# Shaping an antibody Fv against a phage tail assembly protein

The target is a phage tail assembly protein from Rhizobium leguminosarum, or possibly one domain of it. Its site is largely helical and mixes nonpolar, polar and charged side chains.

Target sequence: MITYQLSKPVEHGGHTYQNLSFRAPETGDLIAAEQFKGQISQTVAMLAMMSDVPLPAFKRVPLRELYQIMELTKDFLGNALATTGD

Starting Fv: VH: QVQLQQPGAELVQPGTSVRLSCKASGYTPNTLLAHWVKQRPGQGLEWIGEILTVKGLTNYNEKFKTKATLTVDKSSSTAYMQLSSLTSEDSAVYYCTRNSDDPWSFEYWGQGTLVTVSA VL: DIQMTQSPASLSASVGETVTITCRASGNIEDELAWYQQKQGKSPQLLVYNANNLADGVPSRFSGSESGTQYSLKINSLQPEDFGSYYCQHYDVGPSTFGSGTKLELK

The predicted pose of the binder on its target:
């Protein structure tokens, strides 16, 4: 479990997201992510599913914080996305 | 301010490849994506694709997935787009652009490279 | 996939008039919409981001607004330098889509 606190809350559908927790990816996450075209889209979809944050909400995360999250989760994502993103 | 430098023109032959460059200078920590946009003379803007400059991850418009290949050289702050199997349909101005990290809109634009494909 | 329908394709107006250009999204885009101005022979320039925020240095006679899935760019009191082409853009993490453009010409 990897945790990250957004600098500002993200709101969607009446819910607020700020303290994110990322579990290791599961096979179902990989299958669902394959519906997205492109490496960046698949990565964002994976992170959204790993944190149980709806994809529209996760897309509101600032780019600089997305990069920080990607660095924190790189061992999870590298193992899960190496065959789909390389 | 971020500045994007592109060569002004490229004259190329059909069937060849060309690699377009876009060198970033100035303050850059809040621009992590590089985008490429095509504009044929008198026509609108077409998004080609994007690359995450710190990791080399890409997304492409499906129309351009076999035409364009995006890469980056982090040490020189330069993004590249290679166009393959050139035809007259590829004659256009090609802009590089970068978004800011908060709004995701295309805040910084190069001046464009005019690619002319002729025999 | 989200499609952006931009109208009108062309518009003739006089200096001092107020004009409105619209883009309709085929679904909810969460106000992730930008407007760009492109003068002939130049690169595009960002005018509005997040549907209604003016980019730095853009005159206050420009404004963006939204109603449901319809997005509008309004230009109050047109100036000679405002003539050119305007594009909306739905941006996303990943794919991006431009509208077809509006050519604003001096009447």
């Amino acid at each position: 479990m990897i945790t990250y606190q957004l600098s500002k809350p993200v709101e969607h559908g009446g819910h607020t997201y700020q303290n994110l927790s990322f579990r290791a990816p599961e096979t179902g996450d990989l299958i669902a992510a394959e519906q997205f075209k492109g490496q960046i889209s698949q990565t964002v979809a994976m992170l959204a599913m790993m944190s149980d944050v709806p994809l529209p909400a996760f897309k509101r995360v600032p780019l600089r914080e997305l990069y920080q999250i990607m660095e924190l989760t790189k061992d999870f994502l590298g193992n899960a996305l190496a065959t789909t993103g390389d | 301010q971020v500045q994007l430098q592109q060569p002004g023109a490229e004259l190329v032959q059909p069937g060849t490849s060309v690699r377009l460059s876009c060198k970033a200078s100035g303050y850059t920590p809040n621009t992590l994506l590089a985008h490429w946009v095509k504009q044929r003379p008198g026509q609108g803007l077409e998004w080609i694709g994007e690359i995450l400059t710190v990791k080399g991850l890409t997304n492409y418009n499906e129309k351009f997935k076999t035409k364009a290949t995006l890469t980056v050289d982090k040490s020189s702050s330069t993004a590249y787009m290679q166009l393959s199997s050139l035809t007259s349909e590829d004659s256009a101005v090609y802009y590089c652009t970068r978004n800011s990290d908060d709004p995701w809109s295309f805040e910084y634009w190069g001046q464009g490279t005019l690619v002319t494909v002729s025999a | 996939d989200i499609q952006m329908t931009q109208s009108p394709a062309s518009l003739s107006a006089s200096v001092g008039e107020t004009v409105t250009i619209t883009c309709r999204a085929s679904g909810n885009i969460e106000d992730e919409l930008a407007w760009y101005q492109q003068k002939q022979g130049k690169s595009p320039q960002l005018l509005v981001y997040n549907a209604n925020n003016l980019a730095d240095g853009v005159p206050s006679r420009f404004s963006g607004s939204e109603s449901g899935t319809q997005y509008s760019l309004k230009i109050n009191s047109l100036q000679p330098e405002d003539f050119g082409s305007y594009y909306c853009q739905h941006y996303d993490v990943g794919p991006s889509t431009f509208g077809s453009g509006t050519k604003l010409e001096l009447k």

Antibody residues are marked HC (heavy chain) or LC (light chain) and numbered sequentially along each chain; unmarked residues belong to the target. Every structure and binding outcome here is computed, and none is measured. Each step mutates the template, the best design so far.

## 1. HC L32P + D101K

HC Leu32 in CDR-H1 grazes Leu63 and Tyr67, while HC Asp101 in CDR-H3 forms a salt bridge with Arg64 and a backbone hydrogen bond with Leu63. Predicted affinity is essentially unchanged, and the template stays. HC Lys101 finds no steady partner, but HC Pro32 and HC Pro103 rest against Leu63, perhaps offsetting the loss.

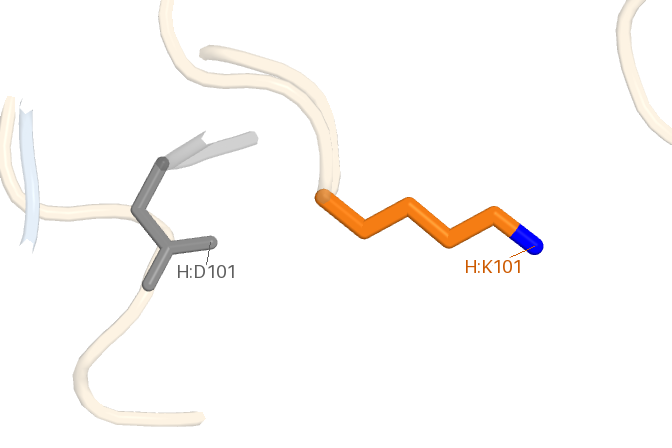
HC D101K, with the old side chain gray and the new orange; target residues, blue in other close-ups, are too distant to appear. These views use one predicted model apiece and draw its polar contacts as dashes; some don't hold up in repeat predictions, and the text doesn't count them.

## 2. HC P29E + K55F

HC Pro29 in CDR-H1 has no steady contact, and HC Lys55 in CDR-H2 pairs with Glu71. Predicted affinity rises sharply, making this the template. HC Phe55 lies against Tyr67 and Met70, whereas HC Glu29 only brushes Arg64. Covering that nonpolar patch probably outweighs the lost salt bridge, although neither mutation is tested alone.

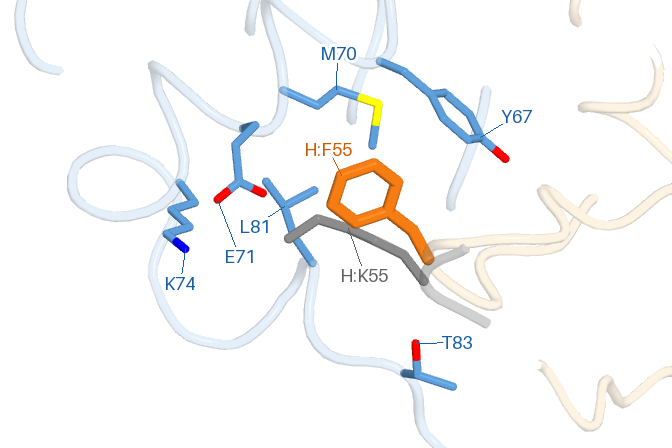
HC K55F beside Tyr67, Met70 and Glu71.

## 3. HC T58Y + LC D92S

HC Thr58 in CDR-H2 hydrogen-bonds to Gln39 and Ile40, and LC Asp92 in CDR-L3 forms a salt bridge with Lys59. The pair is predicted to weaken binding greatly and is dropped. HC Tyr58 loses the side-chain bond to Gln39 and the backbone bond to Ile40, while LC Ser92 cannot pair charges with Lys59. Either change could be responsible.

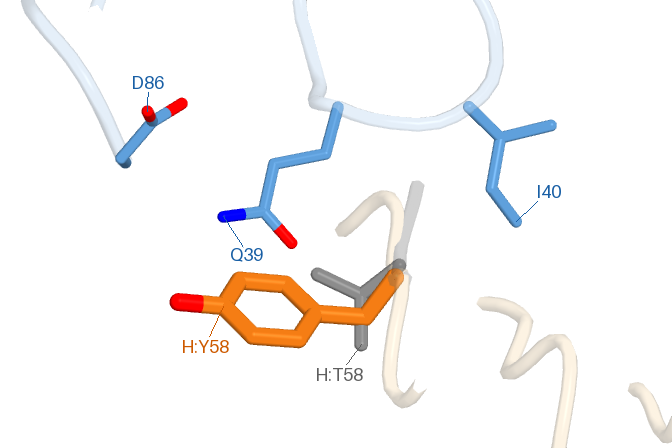
HC T58Y near Gln39 and Ile40.

## 4. HC T58P + D101R

These mutations replace HC Thr58, bonded to Gln39 and Ile40, and HC Asp101, paired with Arg64. Predicted affinity falls steeply, so the template stands. The complex cannot be modelled reliably, leaving the cause uncertain: proline lacks a backbone NH, and arginine might repel Arg64.

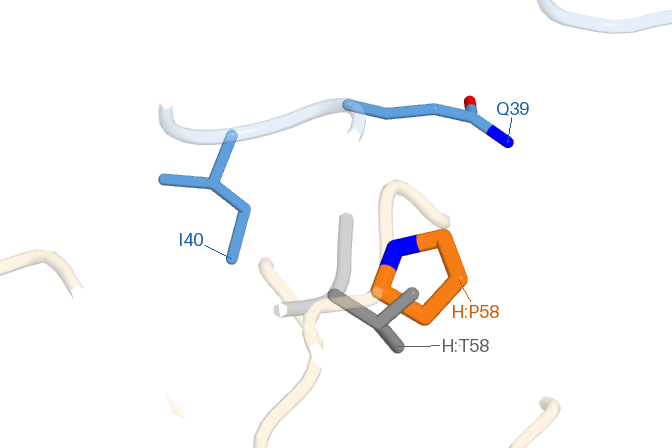
HC T58P with Gln39 and Ile40.

## 5. HC F55L + G56S

HC Phe55 covers Tyr67 and Met70, and neighbouring HC Gly56 skims Gln39. The change is predicted to diminish binding and is not kept. HC Leu55 reaches the same partners, but HC Leu32 and HC Leu52 lose contacts with Tyr67. Leucine may fill the patch less well, or serine may constrain the loop.

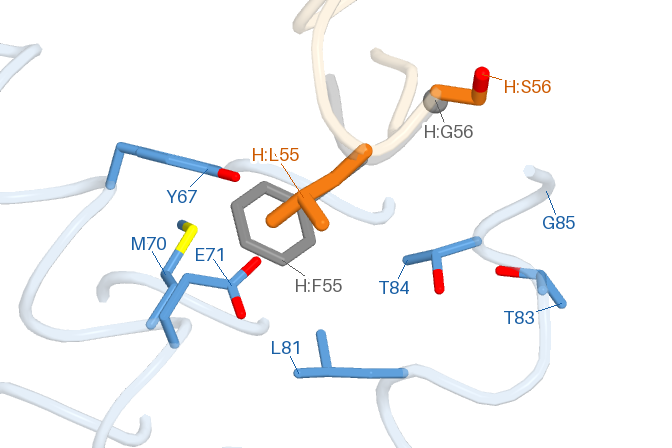
HC F55L + G56S near Tyr67, Met70 and Leu81.

## 6. HC T31S + D101E + P103E

HC Thr31 in CDR-H1 makes no lasting contact; in CDR-H3, HC Asp101 pairs with Arg64 and HC Pro103 meets Leu63. Predicted affinity holds about level, and the template is retained. HC Glu103 leaves the target, and HC Glu101 makes backbone bonds to Leu63 and Arg64. HC Asp102 takes over the salt bridge, suggesting that nearby carboxylates can substitute for one another.

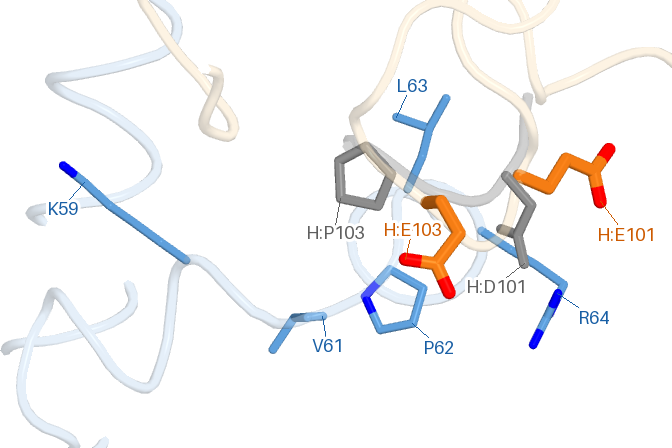
HC D101E + P103E near Pro62, Leu63 and Arg64.

## 7. HC N30E + HC N59Q + LC E30H

HC Asn59 in CDR-H2 sits against Gly38 and hydrogen-bonds to Ile40 and Ser41. HC Asn30 lightly touches Arg64, as LC Glu30 does His12 and Arg60. Predicted affinity is lower, and the variant is set aside. The longer HC Gln59 loses the bond to the Ile40 backbone, and the HC Asp101 salt bridge disappears; both plausibly contribute.

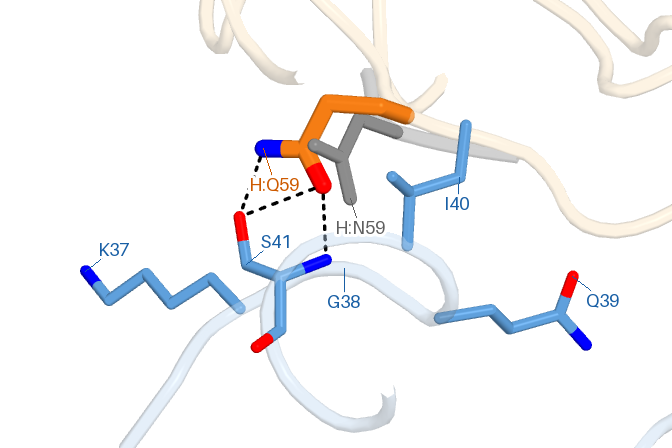
HC N59Q beside Gly38, Ile40 and Ser41.

## 8. HC L57Q + D101F

HC Leu57 in CDR-H2 rests on Gln39 and Thr43, while HC Asp101 pairs with Arg64. The mutations are predicted to destabilize the complex severely and are discarded. HC Gln57 gains a hydrogen bond to Thr43. HC Phe101 still touches Arg64 but cannot balance its charge, a possible cost, although step 1 tolerates losing that bridge in another context.

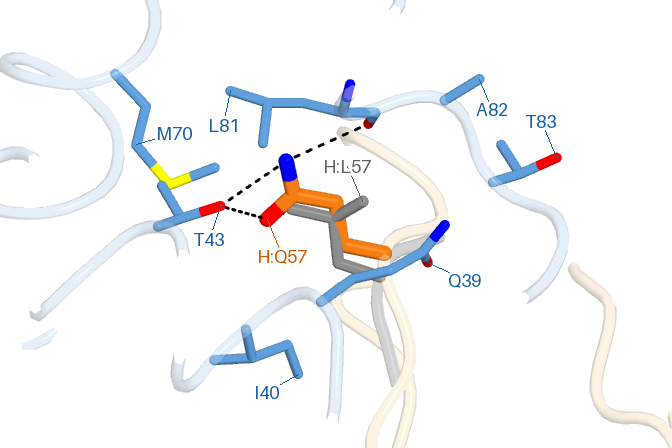
HC L57Q near Gln39, Ile40 and Thr43.

## 9. HC E29D + HC F55S + LC D92E

HC Glu29 brushes Arg64, HC Phe55 covers Tyr67 and Met70, and LC Asp92 pairs with Lys59. Predicted affinity is much lower, leaving the template in place. LC Glu92 keeps its salt bridge and HC Asp29 adds one to Arg64, yet HC Ser55 scarcely reaches Met70. Lost packing around Tyr67 is the likeliest cause.

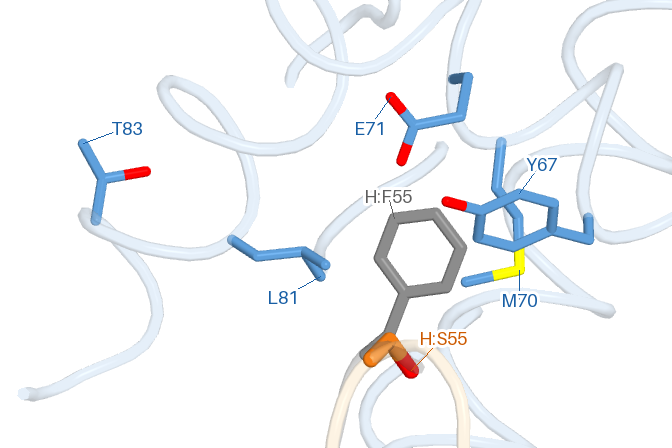
HC F55S with Tyr67, Met70 and Glu71.

## 10. HC I51F + N99D + D101A

HC Ile51 in CDR-H2 grazes Ile40; in CDR-H3, HC Asn99 contacts Leu63 and HC Asp101 pairs with Arg64. A large fall in predicted affinity rules out this combination. HC Phe51 remains marginal, HC Asp99 hardly meets Leu63, and HC Ala101 releases Arg64. A looser CDR-H3 grip probably accounts for the result.

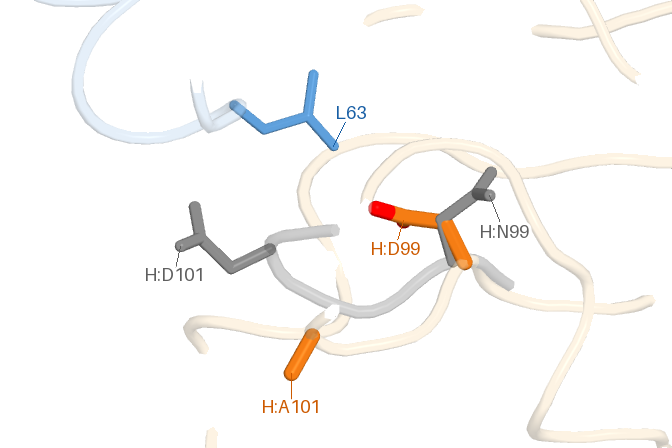
HC N99D + D101A near Leu63.

## 11. HC P103E + S105F

Within CDR-H3, HC Pro103 lies against Leu63 and HC Ser105 has no steady partner. The pair is predicted to strengthen binding and enters the template. Neither new side chain engages the target much, but HC Asp102 gains a salt bridge to Arg64, HC Asp101 a backbone bond to it, and HC Trp104 a bond to the Val61 backbone. The benefit seems indirect, through loop shape. HC P103E also occurs in step 6 without net gain, so it cannot take sole credit.

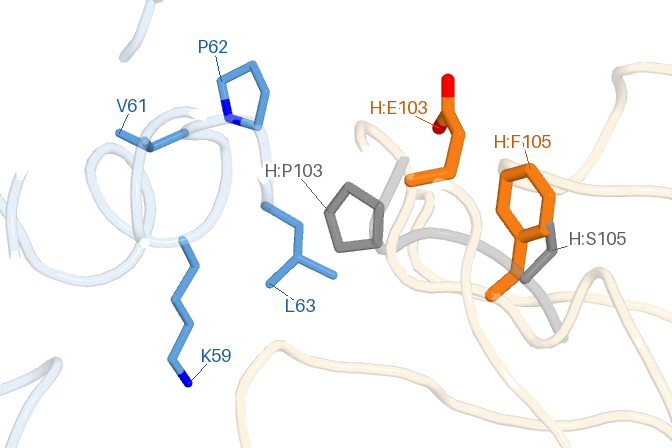
HC P103E + S105F near Val61, Pro62 and Leu63.

## 12. HC L33F + S100I

HC Leu33 in CDR-H1 lightly contacts Ile40 and Leu63, and HC Ser100 in CDR-H3 skims Leu63. Predicted affinity falls far below that of the template, which stays. No dependable binding geometry emerges, so crowding by the larger side chains is only a conjecture.

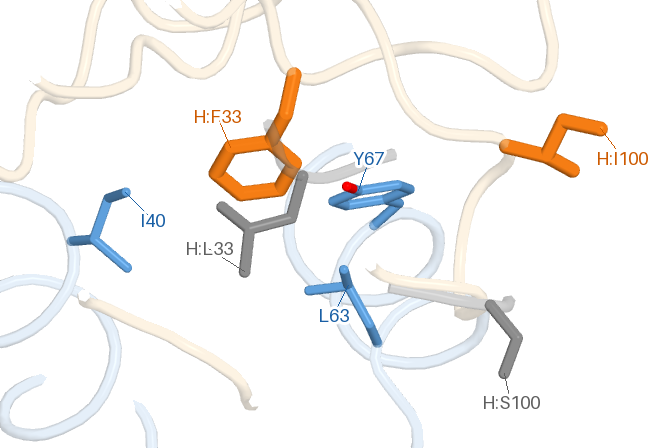
HC L33F + S100I with Ile40, Leu63 and Tyr67.

## 13. HC V54Y + N59Y

In CDR-H2, HC Val54 contacts Tyr67 and HC Asn59 hydrogen-bonds to Ile40 and Ser41. The tyrosines are predicted to diminish binding greatly and are rejected. HC Tyr54 preserves its contacts, but HC Tyr59 lies across Lys37, Gly38 and Ile40 without those hydrogen bonds. Bulk appears a poor substitute for polar fit here.

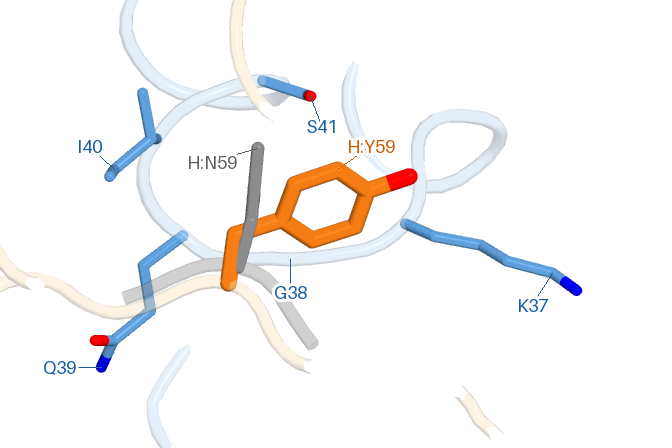
HC N59Y beside Lys37, Gly38, Ile40 and Ser41.

## 14. HC L33F + LC D92N

HC Leu33 grazes Ile40 and Leu63, while LC Asp92 pairs with Lys59. Predicted affinity is far lower, and neither mutation is kept. The modelled arrangement is unreliable. HC L33F is suspect because step 12 shares it, but removing the charge opposite Lys59 could also matter.

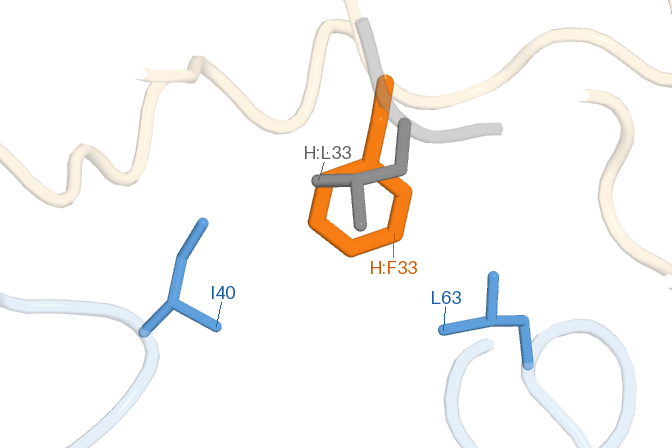
HC L33F near Ile40 and Leu63.

## 15. HC W104F + F106P + E107A

In CDR-H3, HC Trp104 contacts Leu63 and Leu66 and bonds to the Val61 backbone; HC Phe106 and HC Glu107 have no stable target contacts. Together the mutations are predicted to stabilize the complex and are carried forward. HC Phe104 retains only Leu63. HC Asp101 releases Arg64, while HC Asp102 adds hydrogen bonds to the Leu63 and Arg64 backbones. The loop may seat better, though no single mutation can be credited.

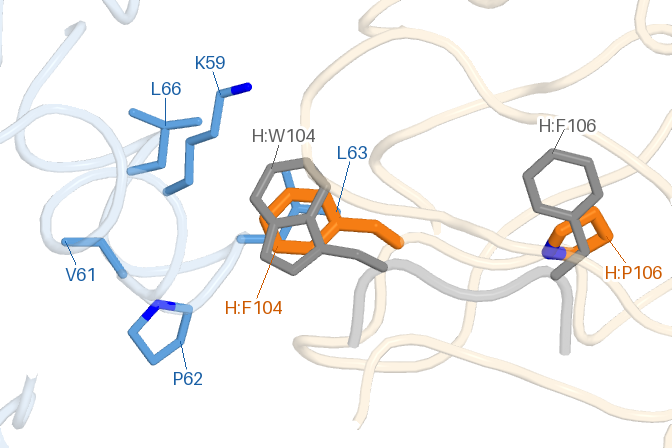
HC W104F + F106P near Val61, Leu63 and Leu66.

## 16. HC F55D + T58V

HC Phe55 covers Tyr67 and Met70, and HC Thr58 bonds to Gln39 and Ile40. This pair is predicted to weaken binding sharply, so the template is unchanged. HC Asp55 largely abandons the nonpolar patch. HC Val58 keeps the backbone bonds but lacks the hydroxyl for Gln39. Both losses probably count.

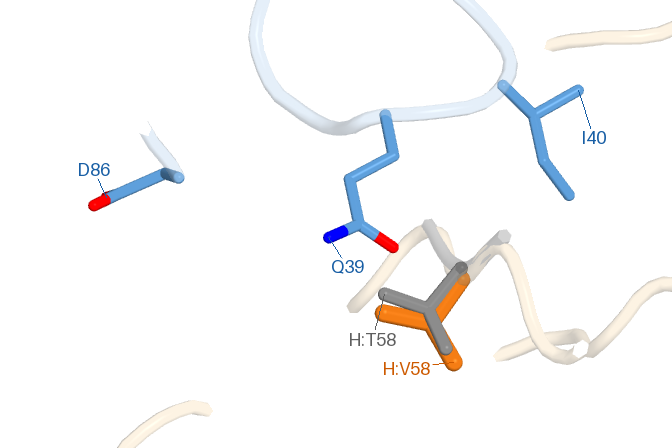
HC T58V beside Gln39 and Ile40.

## The resulting design

The best design comes from step 15 and carries HC P29E + K55F + P103E + W104F + S105F + F106P + E107A, with LC unchanged. Its predicted affinity is far higher than at the start, and its interface is modelled with confidence.

Final Fv: VH: QVQLQQPGAELVQPGTSVRLSCKASGYTENTLLAHWVKQRPGQGLEWIGEILTVFGLTNYNEKFKTKATLTVDKSSSTAYMQLSSLTSEDSAVYYCTRNSDDEFFPAYWGQGTLVTVSA VL: DIQMTQSPASLSASVGETVTITCRASGNIEDELAWYQQKQGKSPQLLVYNANNLADGVPSRFSGSESGTQYSLKINSLQPEDFGSYYCQHYDVGPSTFGSGTKLELK

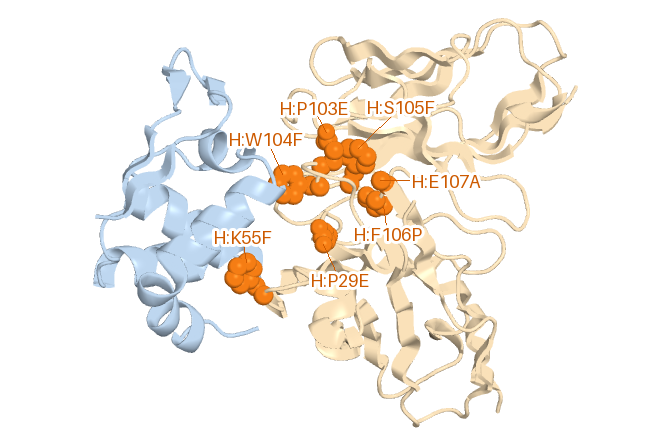
The final complex, with the target pale blue, the binder pale orange and the mutated side chains as orange spheres.

## What this target wants

The predictions favor an aromatic side chain at HC 55 over Tyr67 and Met70, supported by nonpolar HC Leu32, HC Leu52 and HC Val54. Along Gln39 to Ser41, they favor the compact hydrogen-bonding residues HC Thr58 and HC Asn59. Leu63 suits nonpolar cover such as HC Phe104. The basic residues suit carboxylates: LC Asp92 for Lys59, and a CDR-H3 acid, ultimately HC Asp102, for Arg64. Loop positions with little target contact also appear to matter.

The predictions disfavor small polar residues at HC 55, replacements at HC 58 or 59, phenylalanine at HC 33, a neutral LC 92 and, usually, leaving Arg64 without an acidic partner. Because every step combines mutations, each of these preferences remains an inference.